Designing a minibinder against a YbhB/YbcL family protein

The target is a Raf kinase inhibitor-like protein of the YbhB/YbcL family.

Target sequence: MSEFSISSPNFNEGEEIPKKFGYKHGNETPDTYFNSVPTGTKGVALIMDDPDAMKAVGKVWVHYLMCGGWAEDADYDDRDQMILGKTDFGEIGYGGPAPPDGRHTYVFKGYALDTSLNLEEGYSKQELEDAMKGHIISEAKLTGTFST

Its site centers on a strand running from T32 to N35, flanked by loops that carry D31 on one side and S36 and V37 on the other. Alongside lies a largely hydrophobic surface that includes F34, V44, M66, W70, M82 and L84.

The starting binder has 63 residues: MRELEEEVRRRLDESGFGELLAAFRWRHVDEDGEVETFYFVFLFENADGSRTLWIQTIRVRRR

This is the structural model for those sequences.
């Protein structure tokens, strides 16, 4: 079995994230793959943030928080299987890169969990991290860059 | 809606992943009610026995 990893069909590890995913350019959400999902996985989580924002605005900027579990049926149903958190933009759901001072590196951390998390929409990064404690089977990282 | 489902099916057919084990969708509407984001989640079992979860997103401006 290959090692658990996170990737995107929209950009490769370490590459510039296309402009359409930028906050001020289209704010589309990139697709993600969770590859080689471990045995026993019942849910996933994703945290996207910008550690380089620390020097610009004094904090790590949270861009995307999501978690979800899955049902085993194969039809396209509208289900509450994916729960979005509140970013540092004050919005629920993905807010793309918008670095104020050159090129920043954005970090997508993916987690394979042994449970399906039960959070209320609009949760914080801290609440997600607290809920994952003791449930993380594996974690992986994908990075991309972006400049204005 | 049917055009959105057709686009999703087209991307799925082009993916090259293995057997589809599960599929879900849900949507989120922004605070202003102007943009919908659809999340399509697919779980595949590949030929080598590994599993891939694909979260596909499609952003649609409401009218």
């Amino acid at each position: 079995m290959s090692e658990f990893s996170i990737s995107s069909p929209n950009f490769n590890e370490g590459e510039e994230i296309p402009k359409k995913f930028g906050y001020k350019h289209g704010n589309e959400t990139p697709d993600t793959y969770f590859n080689s999902v471990p045995t026993g996985t019942k849910g996933v989580a994703l945290i996207m943030d910008d550690p380089d924002a620390m020097k610009a605005v004094g904090k790590v900027w949270v861009h995307y928080l999501m978690c979800g579990g899955w049902a085993e049926d194969a039809d396209y149903d509208d289900r509450d299987q994916m729960i979005l958190g509140k970013t540092d933009f004050g919005e629920i759901g993905y807010g793309g890169p918008a670095p104020p001072d050159g090129r920043h590196t954005y970090v997508f951390k993916g987690y394979a969990l042994d449970t399906s998390l039960n959070l209320e929409e609009g949760y914080s990064k801290q609440e997600l991290e607290d809920a994952m404690k003791g449930h993380i089977i594996s974690e992986a990282k994908l990075t991309g860059t972006f400049s204005t | 809606m049917r055009e959105l489902e057709e686009e999703v099916r087209r991307r799925l057919d082009e993916s090259g992943f293995g057997e589809l084990l599960a599929a879900f969708r849900w949507r989120h509407v922004d605070e202003d009610g102007e943009v919908e984001t659809f999340y399509f989640v697919f779980l595949f079992e590949n030929a080598d026995g590994s599993r891939t979860l694909w979260i596909q997103t499609i952003r649609v401006r409401r009218r």

Its third strand pairs with the target strand through backbone hydrogen bonds, while its first two strands lay side chains over the neighboring surface. Every structure and every effect on binding described here is a computed prediction, plausible but unmeasured. Each round makes a mutation in the working design, meaning the best design so far.

1. Q: Binder L53, in the third strand, pairs its backbone with target F34 and rests against F34, V44 and W70. What does L53F do?

A: It is expected to hurt, so leucine stays. Phenylalanine keeps the same partners, but elsewhere binder W26 loses its hydrogen bond to the backbone of target M82, while binder R51 gains a salt bridge with target E72. The ring may be too bulky here, shifting the binder a little.

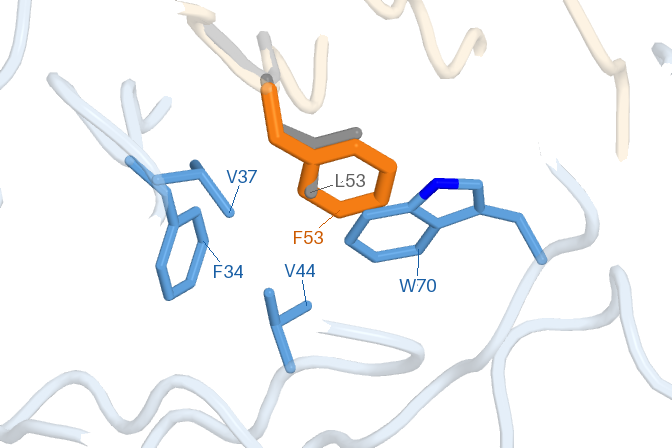
L53F among target F34, V37, V44 and W70, with the old side chain gray, the new one orange and target residues blue. Only one of the repeated predictions is pictured each time, with dashes for its possible hydrogen bonds; the text follows the consensus of the predictions, so the two can differ.

2. Q: Farther along that strand, binder R59 hydrogen bonds to the backbone of target G26 and touches N27 and E28. How does R59F fare?

A: Predicted binding is about the same, and arginine remains. The ring touches only target E28. Binder F24 gains contact with target Y76, the R51 salt bridge appears again, and the W26 hydrogen bond is lost. The arginine's contacts with this loop seem to contribute little.

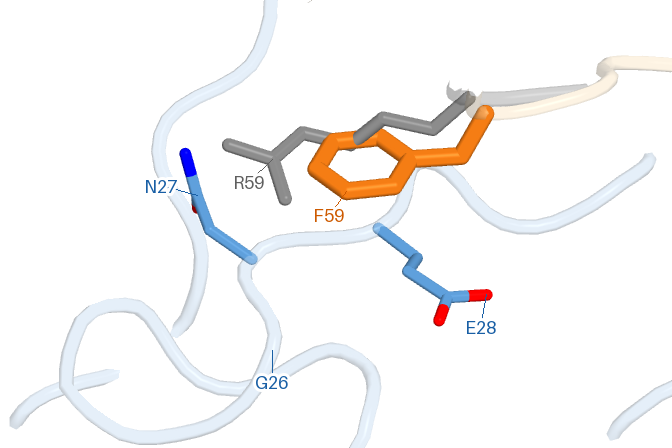
R59F beside target G26, N27 and E28.

3. Q: Binder A22, in the first strand, only grazes target A74. What happens with A22R?

A: This mutation is expected to help, and it enters the working design. Arginine lies against target W70 and A71, hydrogen bonds to the backbones of A71 and A74, and forms a salt bridge with D80. Its length and positive charge probably let it engage an acidic loop that alanine can hardly reach.

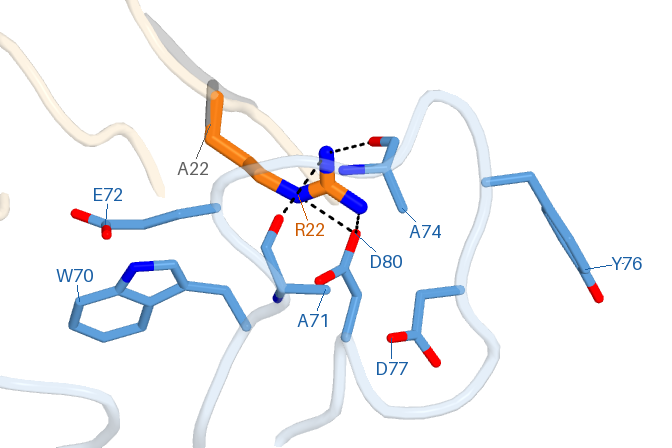
A22R with target W70, A71, A74, D80 and nearby residues.

4. Q: With R22 in place, binder L53 still pairs with target F34 and contacts F34, V44 and W70. What does L53F do in this setting?

A: Again it is expected to hurt, and leucine is kept. The local partners are unchanged, but this time binder W54 loses its hydrogen bond to target D31. Two setbacks with different losses elsewhere suggest that the larger ring fits only at some cost to the surrounding interface.

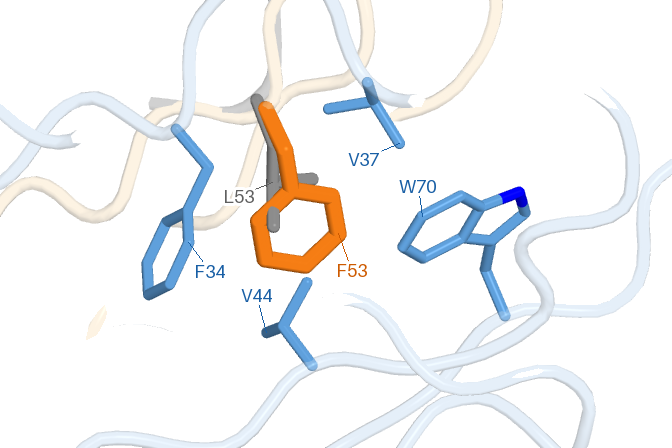
L53F with target F34, V37, V44 and W70.

5. Q: Binder R22 now contacts target W70, A71, A74 and D80. What follows from R22P?

A: Proline is expected to hurt, so R22 stays. P22 only brushes target E72, and the arginine's hydrogen bonds and salt bridge vanish, although binder V41 gains contact with target M82. Losing the hold on the loop is the likely cause. Proline also lacks a backbone NH and generally suits strands poorly.

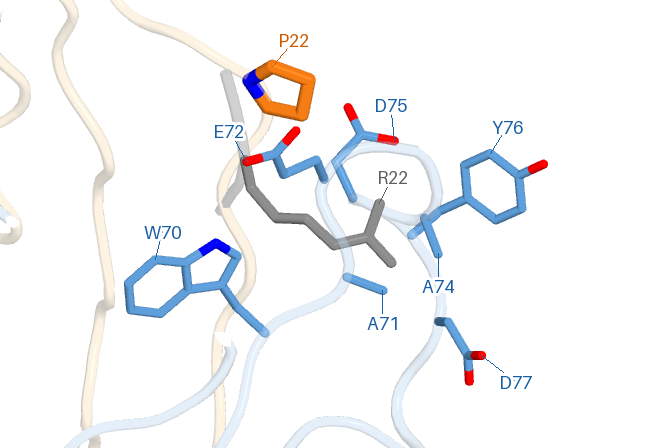
R22P near target W70, A71, E72 and A74 through D77.

6. Q: Binder I55, in the third strand, pairs its backbone with target T32 and sits against F34 and M66. How does I55Q turn out?

A: It is expected to hurt and is set aside. Glutamine keeps the pairing and the M66 contact and adds hydrogen bonds to target T32 and Y64, but leaves F34. Binder R22, H28 and T57 also each lose a contact. The new bonds probably cannot repay the cost of stripping water from an amide and giving up hydrophobic packing.

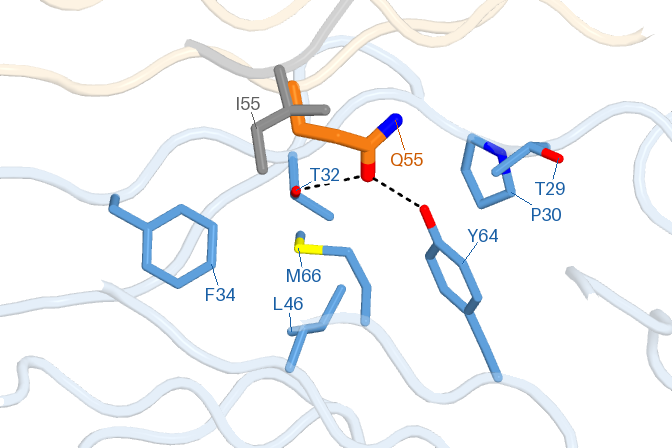
I55Q among target T32, F34, Y64, M66 and their neighbors.

7. Q: Binder R51, early in the third strand, makes backbone hydrogen bonds with target S36 and V37 and, in the working design, a salt bridge with E72. What about R51P?

A: The change is expected to hurt, leaving R51 in place. Proline retains backbone bonding and touches target V37, and binder D48 and T52 gain contacts with target S2 and N35, respectively. However, the salt bridge goes, binder R22 stops packing against target W70 and A71, and binder W26 loses its hydrogen bond. Either the lost charge or proline's rigid backbone could be responsible.

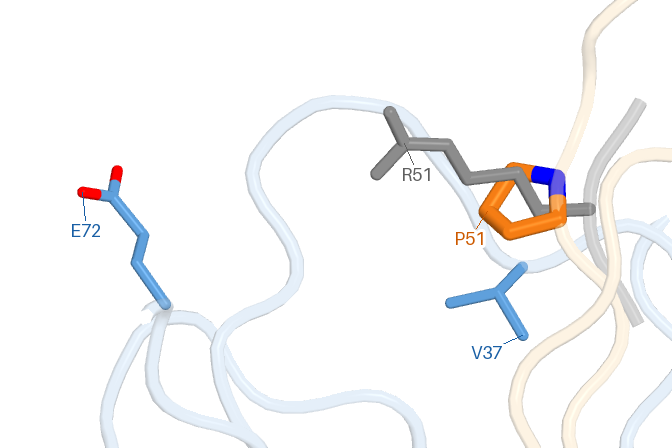
R51P with target V37 and E72.

8. Q: Binder R59 currently hydrogen bonds to the backbones of target G26 and N27 and leans on N27. What does R59H bring?

A: No real change is expected, and the working design keeps arginine. Histidine touches target E28 and T29 and hydrogen bonds to the T29 backbone, while binder V41 meets target M82. Together with R59F, this suggests a tolerant position where different side chains find comparable contacts.

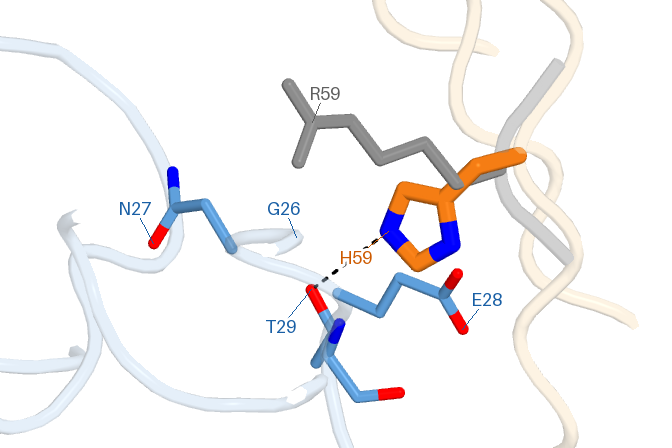
R59H along target G26, N27, E28 and T29.

9. Q: Binder V41, in the second strand, makes only glancing contact with target M82. What is the effect of V41L?

A: The prediction is essentially level, so valine stays. Leucine still only skims M82, and binder R22 loses its packing against target A71. The extra carbon apparently adds no useful contact.

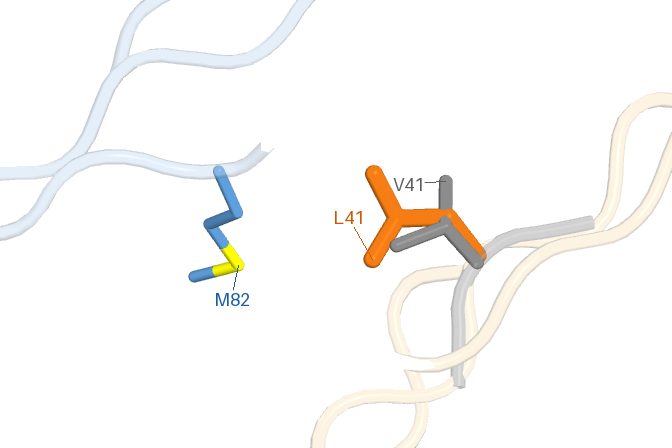
V41L next to target M82.

10. Q: Binder Q56, in the third strand, lies against target D31. How does Q56R do?

A: It is expected to make little difference and is not carried forward. Arginine adds a salt bridge with D31, and binder R22 and F24 gain contacts around target D73 to Y76. Meanwhile binder W26 and I55 lose packing against target M82, and binder T57 loses a hydrogen bond to D31. The gains and losses may simply cancel.

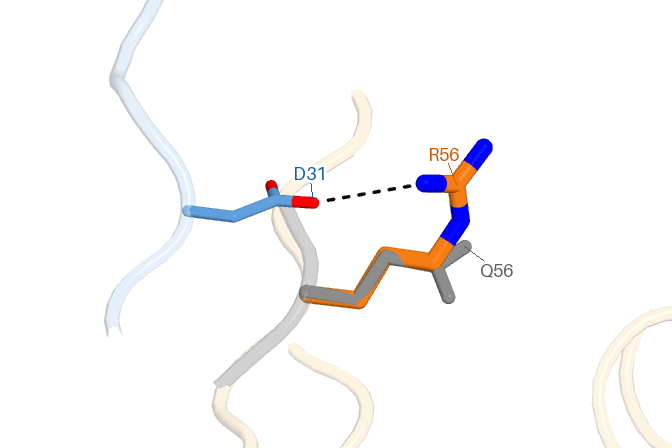
Q56R next to target D31.

11. Q: Binder W54, also in the third strand, hydrogen bonds to target D31 and rests on Y33. What comes of W54Y?

A: Tyrosine is expected to help greatly, and it joins R22 in the working design. It keeps both interactions and also packs against D31. Binder V41 gains contact with target M82, while binder T57 loses hydrogen bonds to target T29 and D31. The smaller ring with its terminal hydroxyl may fit better between D31 and Y33, though the contacts do not fully explain so large a gain.

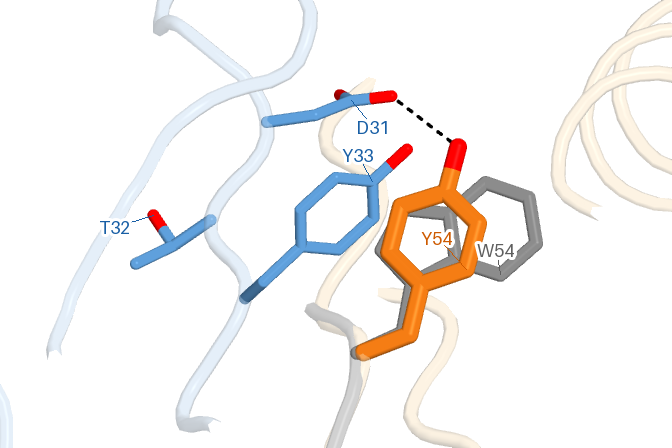
W54Y with target D31, T32 and Y33.

12. Q: Binder F17, in a loop, also touches target Y33. What does F17Y do?

A: The added hydroxyl is expected to hurt, so phenylalanine remains. Tyrosine keeps the Y33 contact and hydrogen bonds to target N35, while binder V41 loses contact with target M82. The cause is unclear from these contacts, but the new bond may not offset the hydroxyl's lost interactions with water.

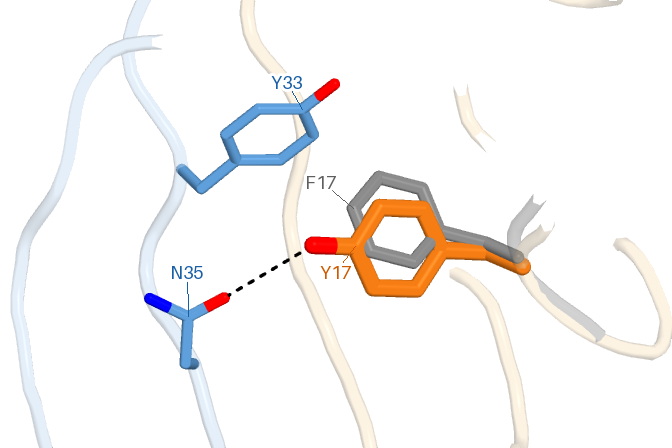
F17Y beside target Y33 and N35.

13. Q: Binder H28, in the first strand, sits against target L84 and I92. How does H28L compare?

A: Binding is predicted to stay much the same, and histidine is retained. Leucine touches the same pair, while packing is lost between binder R22 and target A71 and between binder V41 and target M82. Either side chain seems able to cover this patch, with no net reward for greater hydrophobicity.

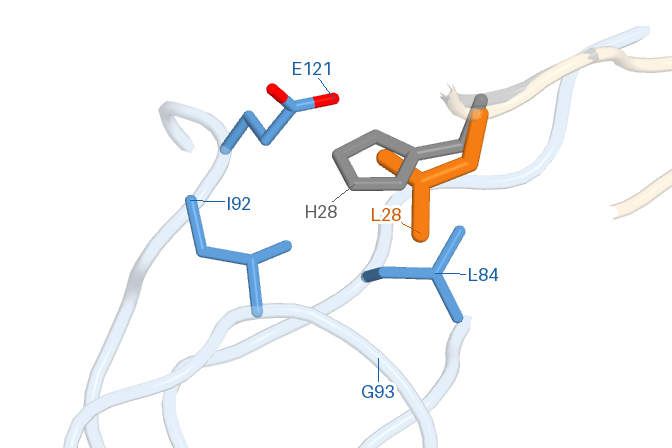
H28L with target L84, I92, G93 and E121.

14. Q: Binder Y39, in the second strand, contacts target M82 and L84. What happens with Y39F?

A: The expected effect is neutral, and tyrosine stays. Phenylalanine keeps both contacts, while binder H28 trades its contact with target I92 for a hydrogen bond to E121. The ring, rather than the hydroxyl, probably does the work here.

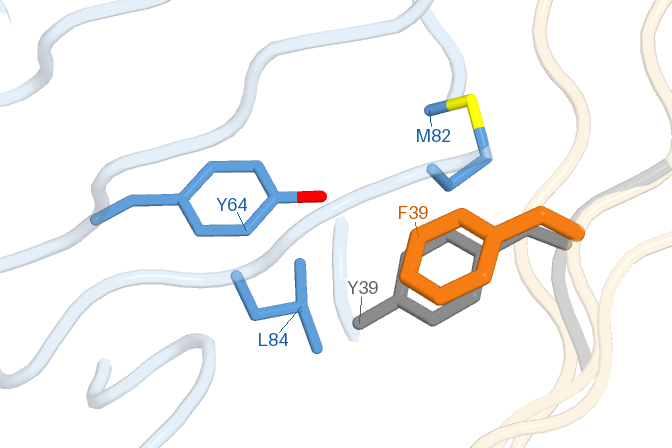
Y39F near target Y64, M82 and L84.

15. Q: Binder Y54 hydrogen bonds to target D31 and lies against D31 and Y33. What is the result of Y54R?

A: It is expected to hurt badly, so Y54 is kept. Arginine touches and hydrogen bonds to Y33 but loses D31 despite its complementary charge. Binder T57 regains its bond to the target T29 backbone. A rigid ring presumably holds a hydrogen bond donor toward D31, as both tyrosine and tryptophan do, in a way the flexible arginine does not.

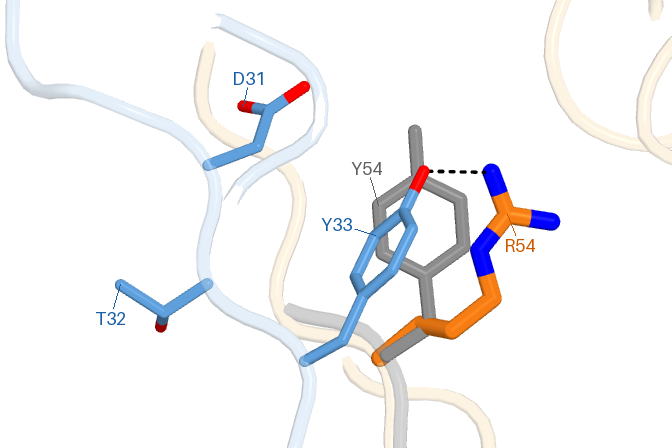
Y54R with target D31, T32 and Y33.

16. Q: Binder T52, in the third strand, lightly brushes target Y33, F34 and N35. What does T52V change?

A: Very little, by prediction, and threonine remains. Valine is just as loosely placed against those residues and also grazes target V37. The two side chains have similar shapes, and neither appears to carry much of the interface.

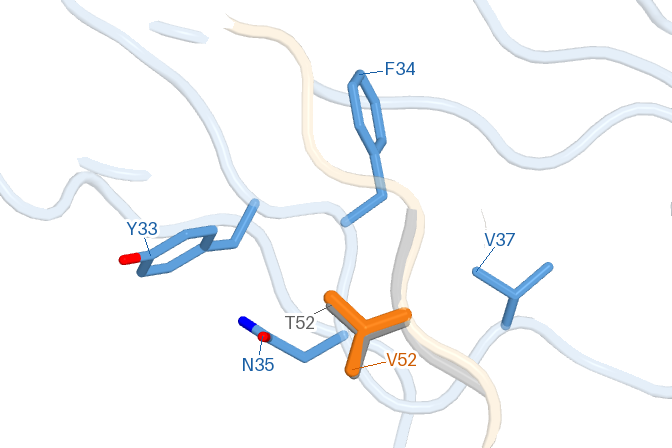
T52V alongside target Y33, F34, N35 and V37.

The best design overall is A22R/W54Y, which is predicted to bind far better than the start and has a confidently modelled interface.

Final sequence: MRELEEEVRRRLDESGFGELLRAFRWRHVDEDGEVETFYFVFLFENADGSRTLYIQTIRVRRR

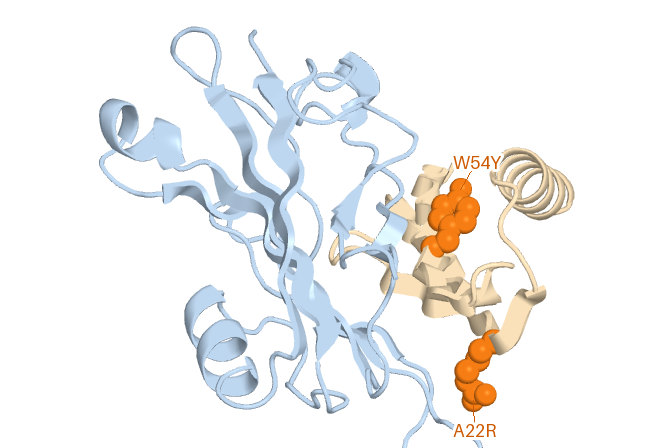
The final complex, with the target pale blue, the binder pale orange and the A22R/W54Y side chains as orange spheres.

For this target, the predictions favor a binder strand, spanning positions 51 to 57, whose backbone pairs with target D31 through V37. On that strand they favor aliphatic side chains, L53 and I55, against the hydrophobic surface around target F34, and above all tyrosine at 54, where it engages both target D31 and Y33. They also favor arginine at binder position 22, reaching the backbone of the target's W70 loop and the charge of D80, and phenylalanine at 17 against target Y33. Binder F24, W26, H28 and Y39 cover the target surface around Q81, M82 and L84, though the first two are untested by mutation.

Binder positions 28, 39, 41, 52, 56 and 59 tolerate the substitutions tried without predicted gain. The predictions disfavor phenylalanine at 53, glutamine at 55, arginine at 54, tyrosine at 17, and proline at 22 or 51. An extra hydrogen bond or salt bridge is not enough by itself, and the favored mutations are those that combine polar contacts with added packing.